Q: The target is an opioid growth factor receptor (OGFr) conserved domain-containing protein from Gammaproteobacteria.

Target sequence: MSEIARFISGEAPDKFGRNIEQLLAYNHFWLEHDHKYIQVLFPIDEGTKFNQHAPLVTVQDREQFANSLALRTAHLKALDLMLEFWGMVRNGDEISSLLPLSPTNHVWLKHHDHNQLRLTRAIRSLYLLGNERIARNLCDFLLSAAKQVGSVSEKTVRYWCHALEE

Starting minibinder: MKSREELLKEGEEEVEQLEEEYGGGNTSEESFELFADTLERLVDKRLPESLVKKAYNLFVKVFGKEAVYEFMV

This is the structural model for those sequences.
Amino acid sequence: MSEIARFISGEAPDKFGRNIEQLLAYNHFWLEHDHKYIQVLFPIDEGTKFNQHAPLVTVQDREQFANSLALRTAHLKALDLMLEFWGMVRNGDEISSLLPLSPTNHVWLKHHDHNQLRLTRAIRSLYLLGNERIARNLCDFLLSAAKQVGSVSEKTVRYWCHALEE
Amino acid sequence: MKSREELLKEGEEEVEQLEEEYGGGNTSEESFELFADTLERLVDKRLPESLVKKAYNLFVKVFGKEAVYEFMV
């Protein structure tokens, strides 16, 4: 199994010695203020300046996740943690909100918030790692919410849409 | 080896030093990295939320939201 698969399955820690169970136990304060966990929960195929240590998704990773319900299911546990923090819930493949859509209940409905970029990463990672239907449903929910509330920048909307592109 | 009280005092001194030296907006790649490293250390040590939030707010005040967003992702 790859480095990404070993971490997501709970068989190995990340490069900072943290296992996925420790990250899944984070409260909302640490989910907001820790900046080194999102890259290992939602690895993608591009590096960034500040996260050069983060593992990058390879063709082998995509194949492993496509062929393993266990890996895809484990990855959805990370999604469910973050959805709850972001004011959303997943039931099967469907994404929804139990609260009225607003910037108060959903930080990503503010005009400008770093969680908007983290959502882009989550969509991309789910798409790459075998949960394409859920990635599309998440993106569709964000676009619908943004249209309804009218507060999210056009740039952010474009980033969310582009996360699903090969 | 270090007690929680010692870690807290060190964290408070680090944030105070950043505010004194850079709170007026002296921005550079080196000062950005210093803020980023300081926030990382406070978070890694699970220091009190008020201190972490003070450091984060200072980081945003000095460099603006857009620069800090790239670091937080």

A: All structures and outcomes here are computed, with candidates judged by predicted interface scores rather than measured affinities.

Q: What does K45H, in the binder's helix 2, do?

A: It is predicted to strengthen binding. Neither lysine nor histidine keeps a steady hold on the target, so the contacts don't explain the gain. K45H joins the template, the best design so far.

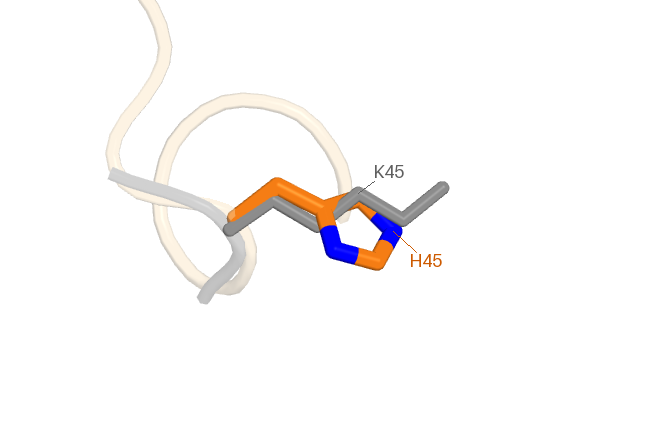
K45H, with the old side chain gray and the new one orange; target residues, blue in close-ups, are too distant to appear. The close-ups each come from a single predicted structure, whose polar contacts are dashed; the discussion ignores those that don't recur across predictions.

Q: And Y69L, in helix 4?

A: This candidate is inferior by the score. Leucine still lies against target H112, D113 and H114, but perhaps covers them less well than a broad aromatic ring. Binder E66 also loses its salt bridge to target K155.

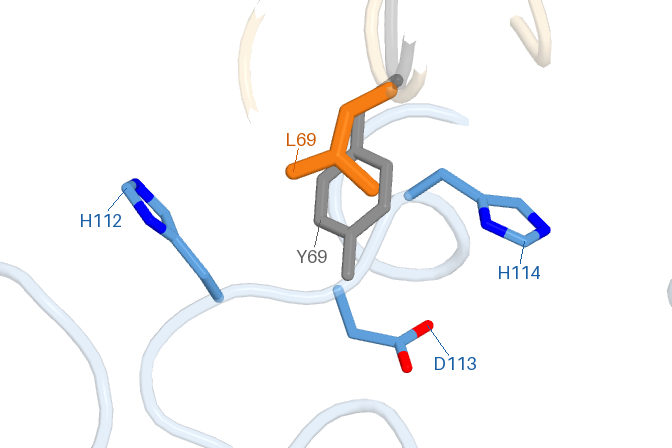
Y69L beside target H112, D113 and H114.

Q: What about E49D, in helix 3?

A: Predicted binding weakens sharply. Aspartate keeps the charge and still touches target F29, but binder E40 and F71 lose hydrogen bonds to target H35. The shorter side chain may seat the binder differently.

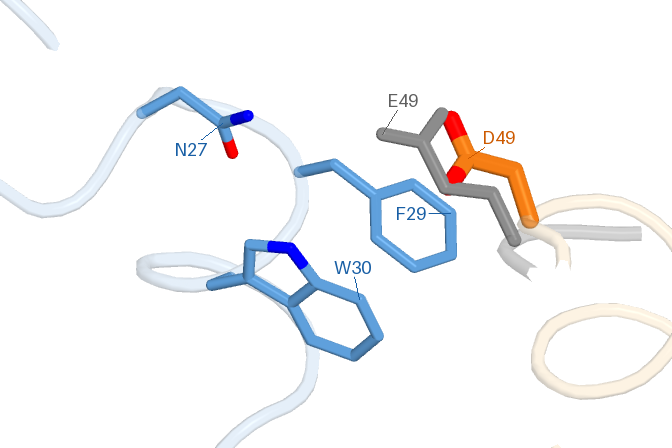
E49D near target N27, F29 and W30.

Q: How does R46M/V52L, in a loop and helix 3, fare?

A: It is far inferior by the score, and no binding arrangement is reliably predicted. In the template, R46 hydrogen-bonds to target Y26, rests on W30 and forms a salt bridge with D34, while V52 nestles against target F29, W30 and H33. Methionine cannot replace those polar bonds and leucine may crowd the site, but their effects cannot be separated.

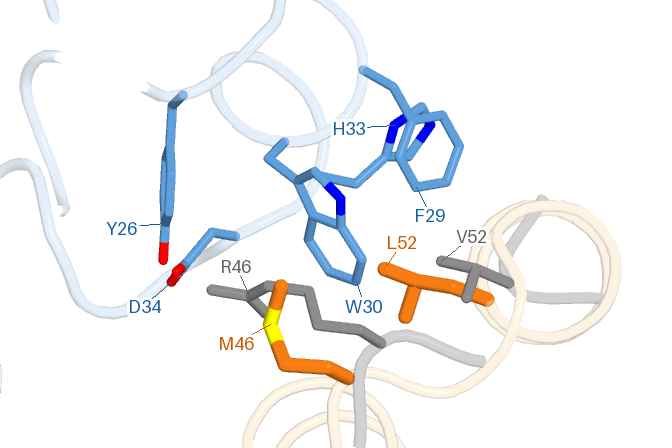
R46M/V52L with target Y26, F29, W30, H33 and D34.

Q: What happens with Y69Q?

A: It is predicted to weaken binding. Glutamine, like leucine, keeps the contacts with target H112, D113 and H114. Since both polar and nonpolar replacements fall short, the ring's size and flatness probably matter.

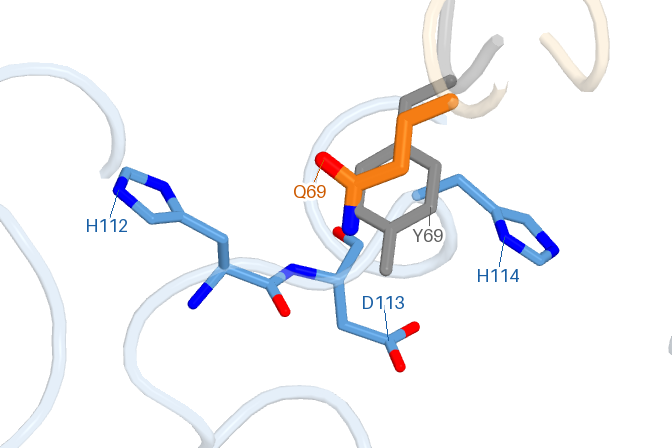
Y69Q beside target H112, D113 and H114.

Q: And V73I, at the binder's C-terminus?

A: The score is essentially unchanged. Isoleucine keeps valine's contact with target L117 and adds H114, while its backbone hydrogen bond moves from target Q39 to N51. This end seems tolerant of a little extra bulk, but the template keeps valine.

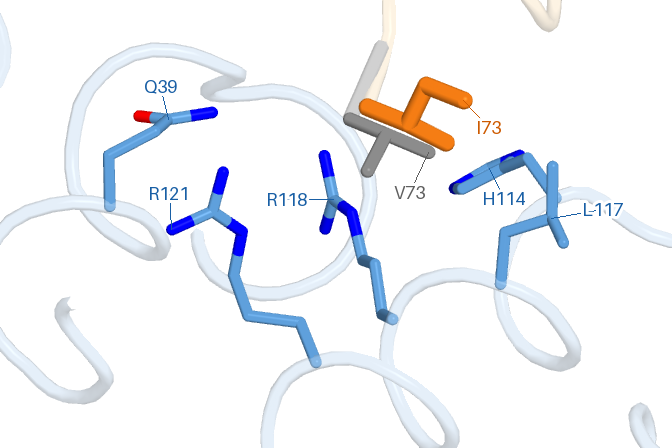
V73I with target Q39, H114, L117, R118 and R121.

Q: What does D44S do in helix 2?

A: Binding is predicted to weaken. Aspartate forms a salt bridge with target K36, whereas the neutral serine finds no lasting partner. Losing that charge pair is the likely cost.

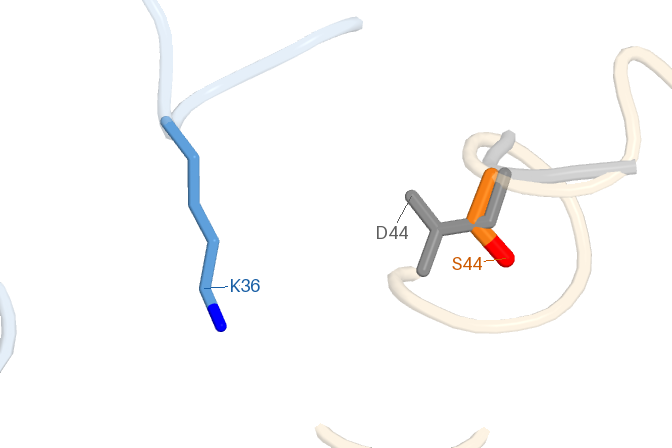
D44S near target K36.

Q: How about V43Q/F71Y, in helices 2 and 4?

A: By the score, it is far inferior. V43 sits against target W30 and D34; glutamine keeps W30 and hydrogen-bonds to H35 and the H33 backbone. Tyrosine retains F71's packing against target H35 and F50. However, binder D44 loses its salt bridge and V52 loses touch with target H33. The added polar groups may disturb a close fit, though neither mutation can be singled out.

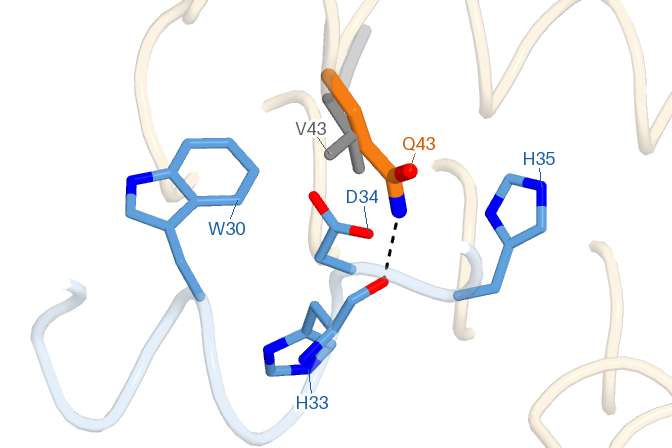
V43Q with target W30, H33, D34 and H35.

Q: What comes of E40I/R46H?

A: It is predicted to weaken binding greatly, and the model cannot place the binder with confidence. Isoleucine cannot make E40's hydrogen bond to target H35, and histidine lacks the reach and dependable charge that R46 offers target Y26 and D34. Both candidates replacing R46 lose a reliable arrangement, which suggests an anchoring role, although each carries a second mutation.

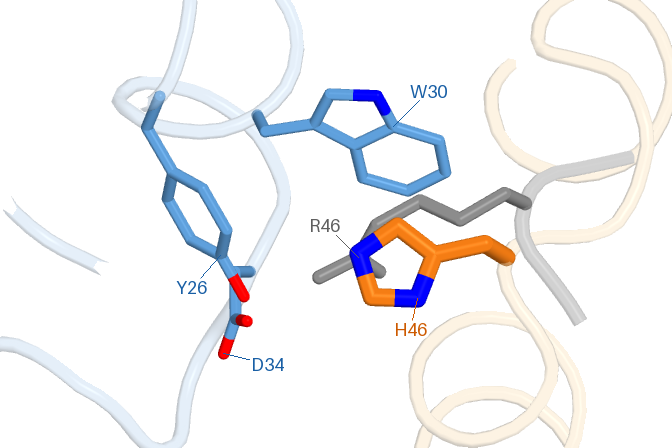
R46H with target Y26, W30 and D34.

Q: And M72I, in helix 4?

A: This one is far inferior by the score. Methionine lies among target H33, H35 and H114, and its backbone hydrogen-bonds to R118. Isoleucine keeps only H35 and H114. A long, flexible chain probably fits between these histidines better than a branched one.

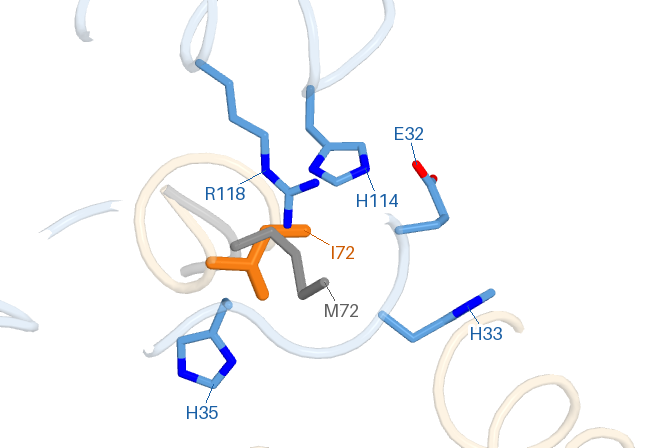
M72I with target E32, H33, H35, H114 and R118.

Q: What does K53W bring to helix 3?

A: Weaker predicted binding. Lysine lies along target F29, while tryptophan only grazes F29 and H33. Binder E40 and F71 also lose their hydrogen bonds to target H35. The large ring apparently finds no snug place here.

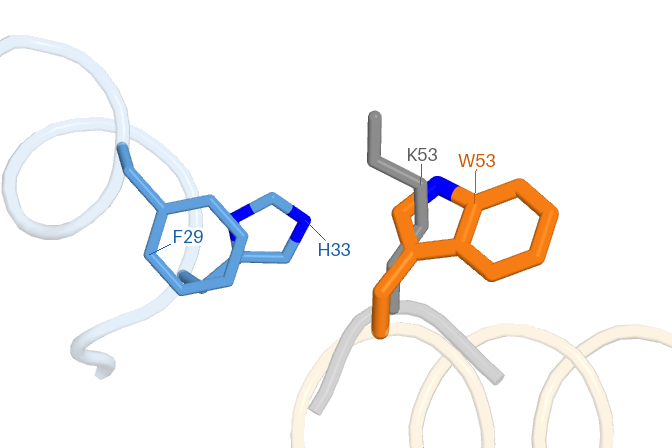
K53W near target F29 and H33.

Q: How does E49S compare with the template?

A: It is much inferior by the score. Serine still touches target F29, but the same two hydrogen bonds to target H35 disappear as with aspartate. Merely touching F29 seems insufficient.

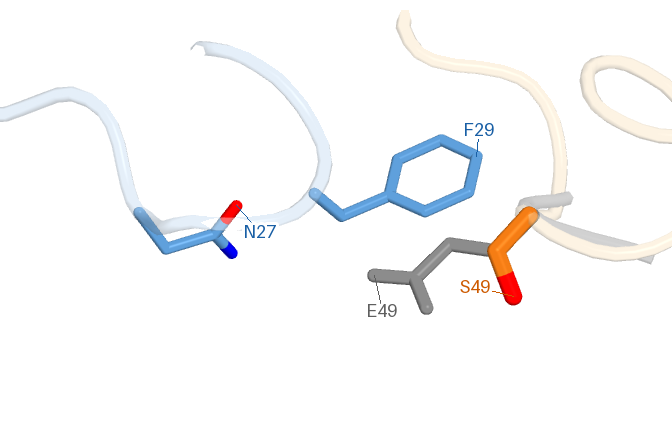
E49S near target N27 and F29.

Q: What about E66Y, in helix 4?

A: A large weakening of binding is predicted. Glutamate's salt bridge to target K155 gives way to packing and a hydrogen bond with target H112. The charge pair appears to be worth more than these new contacts.

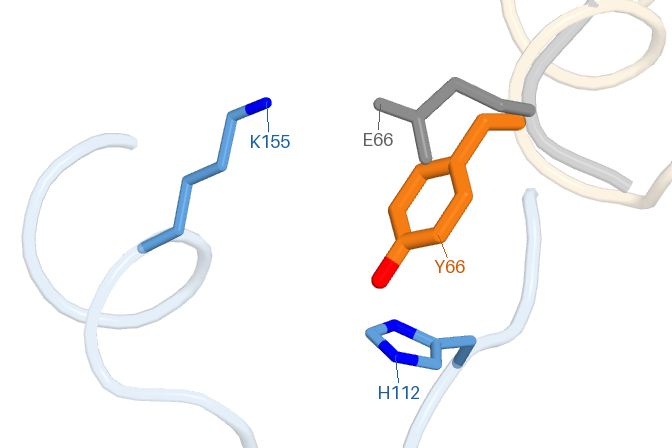
E66Y with target H112 and K155.

Q: And E40T/E49V together?

A: The pair is far inferior by the score. Threonine preserves the packing and hydrogen bond with target H35, and valine still meets target F29. Yet binder E66 loses its salt bridge and F71 its backbone bond to H35. Earlier results make E49V a suspect, but E40T may contribute.

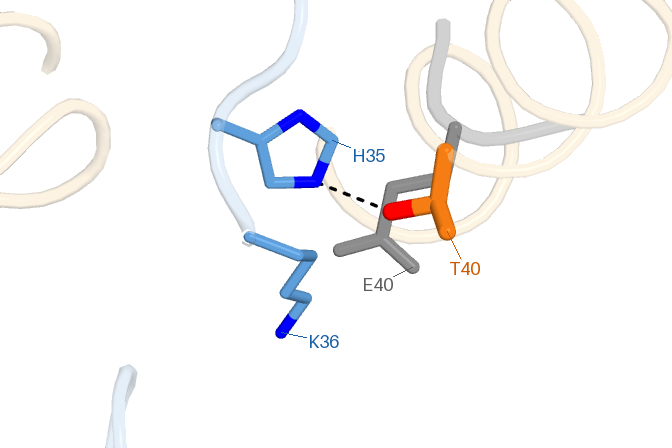
E40T with target H35 and K36.

Q: What does E49A do?

A: It is predicted to weaken binding substantially. Alanine touches target F29, but binder F71 again loses its backbone bond to target H35. Every replacement at 49 is shorter than glutamate, and even the acidic one fares badly, so reach may be what counts.

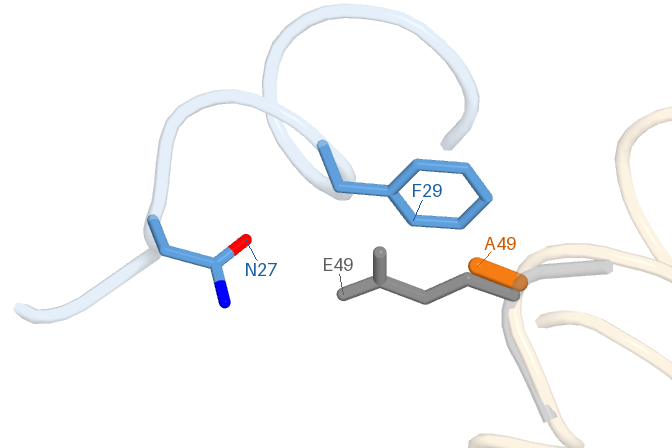
E49A near target N27 and F29.

Q: How does L39F, in helix 2, turn out?

A: It is superior by the score. Leucine has no steady target contact, whereas phenylalanine reaches target H33, plausibly filling space beside the histidine ring. Binder V73 also gains a backbone hydrogen bond to target R121. The template now carries K45H/L39F.

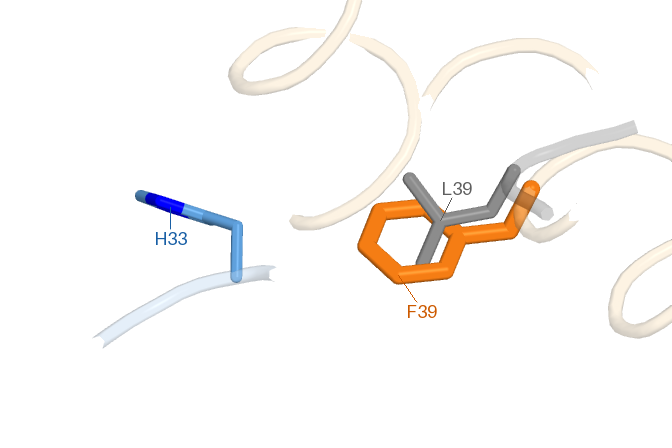
L39F beside target H33.

Q: And Y56F, in helix 3?

A: Predicted binding is about the same. Phenylalanine keeps the packing against target H33 but gives up the hydrogen bond to target H114, so the hydroxyl looks dispensable. The template retains tyrosine.

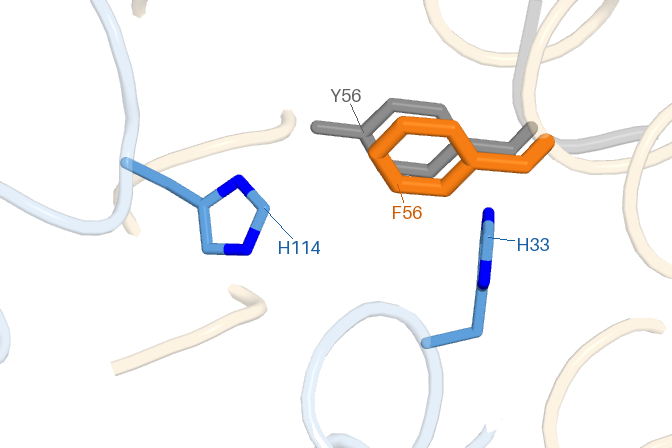
Y56F with target H33 and H114.

Q: What about E29A/Y56D, in helices 2 and 3?

A: This candidate is far inferior by the score. Binder position 29 has no steady contact before or after. At 56, aspartate hydrogen-bonds to target H33 but loses the ring's packing and the bond to H114. Binder M72 also parts from H33, and E40 from target H35. Losing the ring is the likelier cause, though the pair doesn't isolate it.

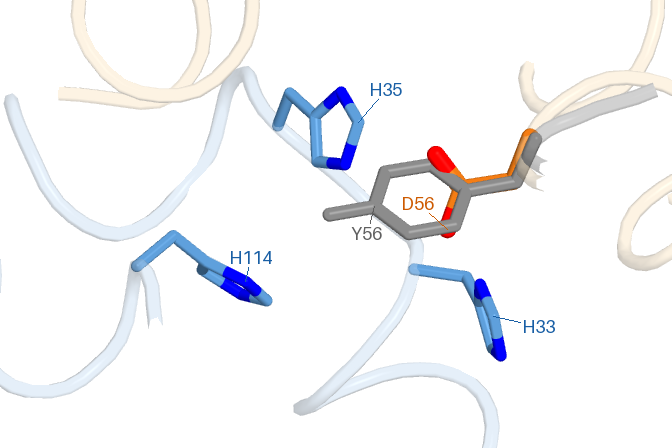
Y56D with target H33, H35 and H114.

Q: What happens with Q17E/F63V, in helices 1 and 3?

A: Binding is predicted to strengthen. Neither position steadily touches the target, before or after. Elsewhere, binder E40 trades its hydrogen bond to target H35 for a salt bridge with K36, and binder K53 gains contact with target F29. The effect may be indirect, and neither mutation can take sole credit. Both enter the template.

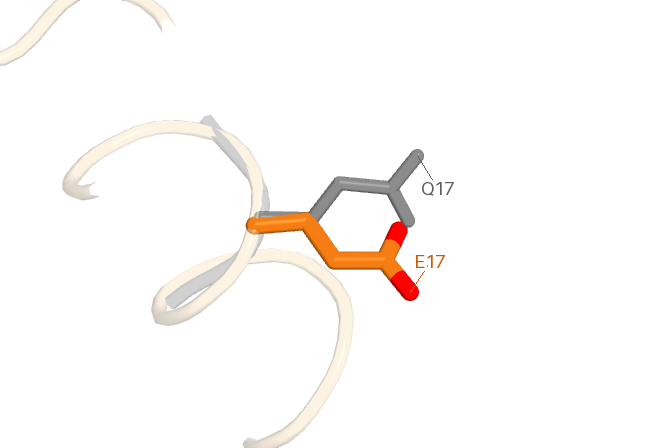
Q17E, with no target residue near enough to be drawn.

Q: Which design is best overall?

A: The one carrying Q17E/L39F/K45H/F63V. It is far superior to the start by the score, and its interface is confidently predicted.

Final sequence: MKSREELLKEGEEEVEELEEEYGGGNTSEESFELFADTFERLVDHRLPESLVKKAYNLFVKVVGKEAVYEFMV

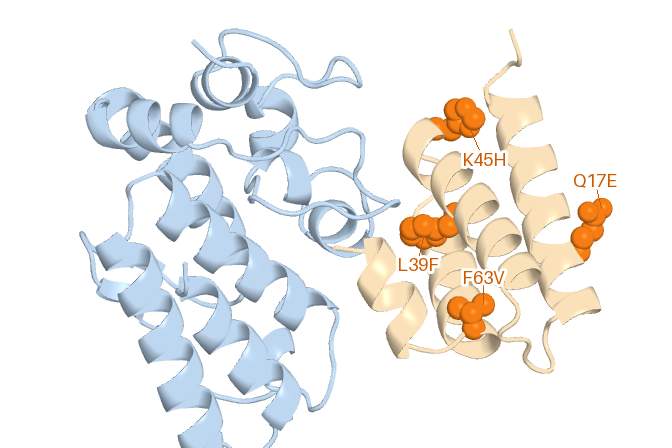
The final complex, with the target pale blue, the binder pale orange and side chains that differ from the start as orange spheres.

Q: What does this target want from a binder?

A: The predictions favor close packing over target F29, W30, H33, H35 and H114, supported by well-placed charges. On the binder, that means phenylalanine at 39 and an aromatic ring at 56 against target H33, tyrosine at 69 against target H112 to H114, and flexible methionine at 72 among the histidines. They favor full-length glutamate at 49 beside target F29, with D44 and E66 pairing with target K36 and K155.

Binder R46, facing target Y26 and D34, also looks worth keeping, as do E40, V43, V52 and F71, though that evidence comes only from double mutations. The Y56 hydroxyl and the choice of valine or isoleucine at 73 matter little, while positions away from the interface can still help.

The predictions argue against shortening E49, branching at 72, tryptophan at 53, and giving up the salt bridges at 44 and 66 or the rings at 56 and 69.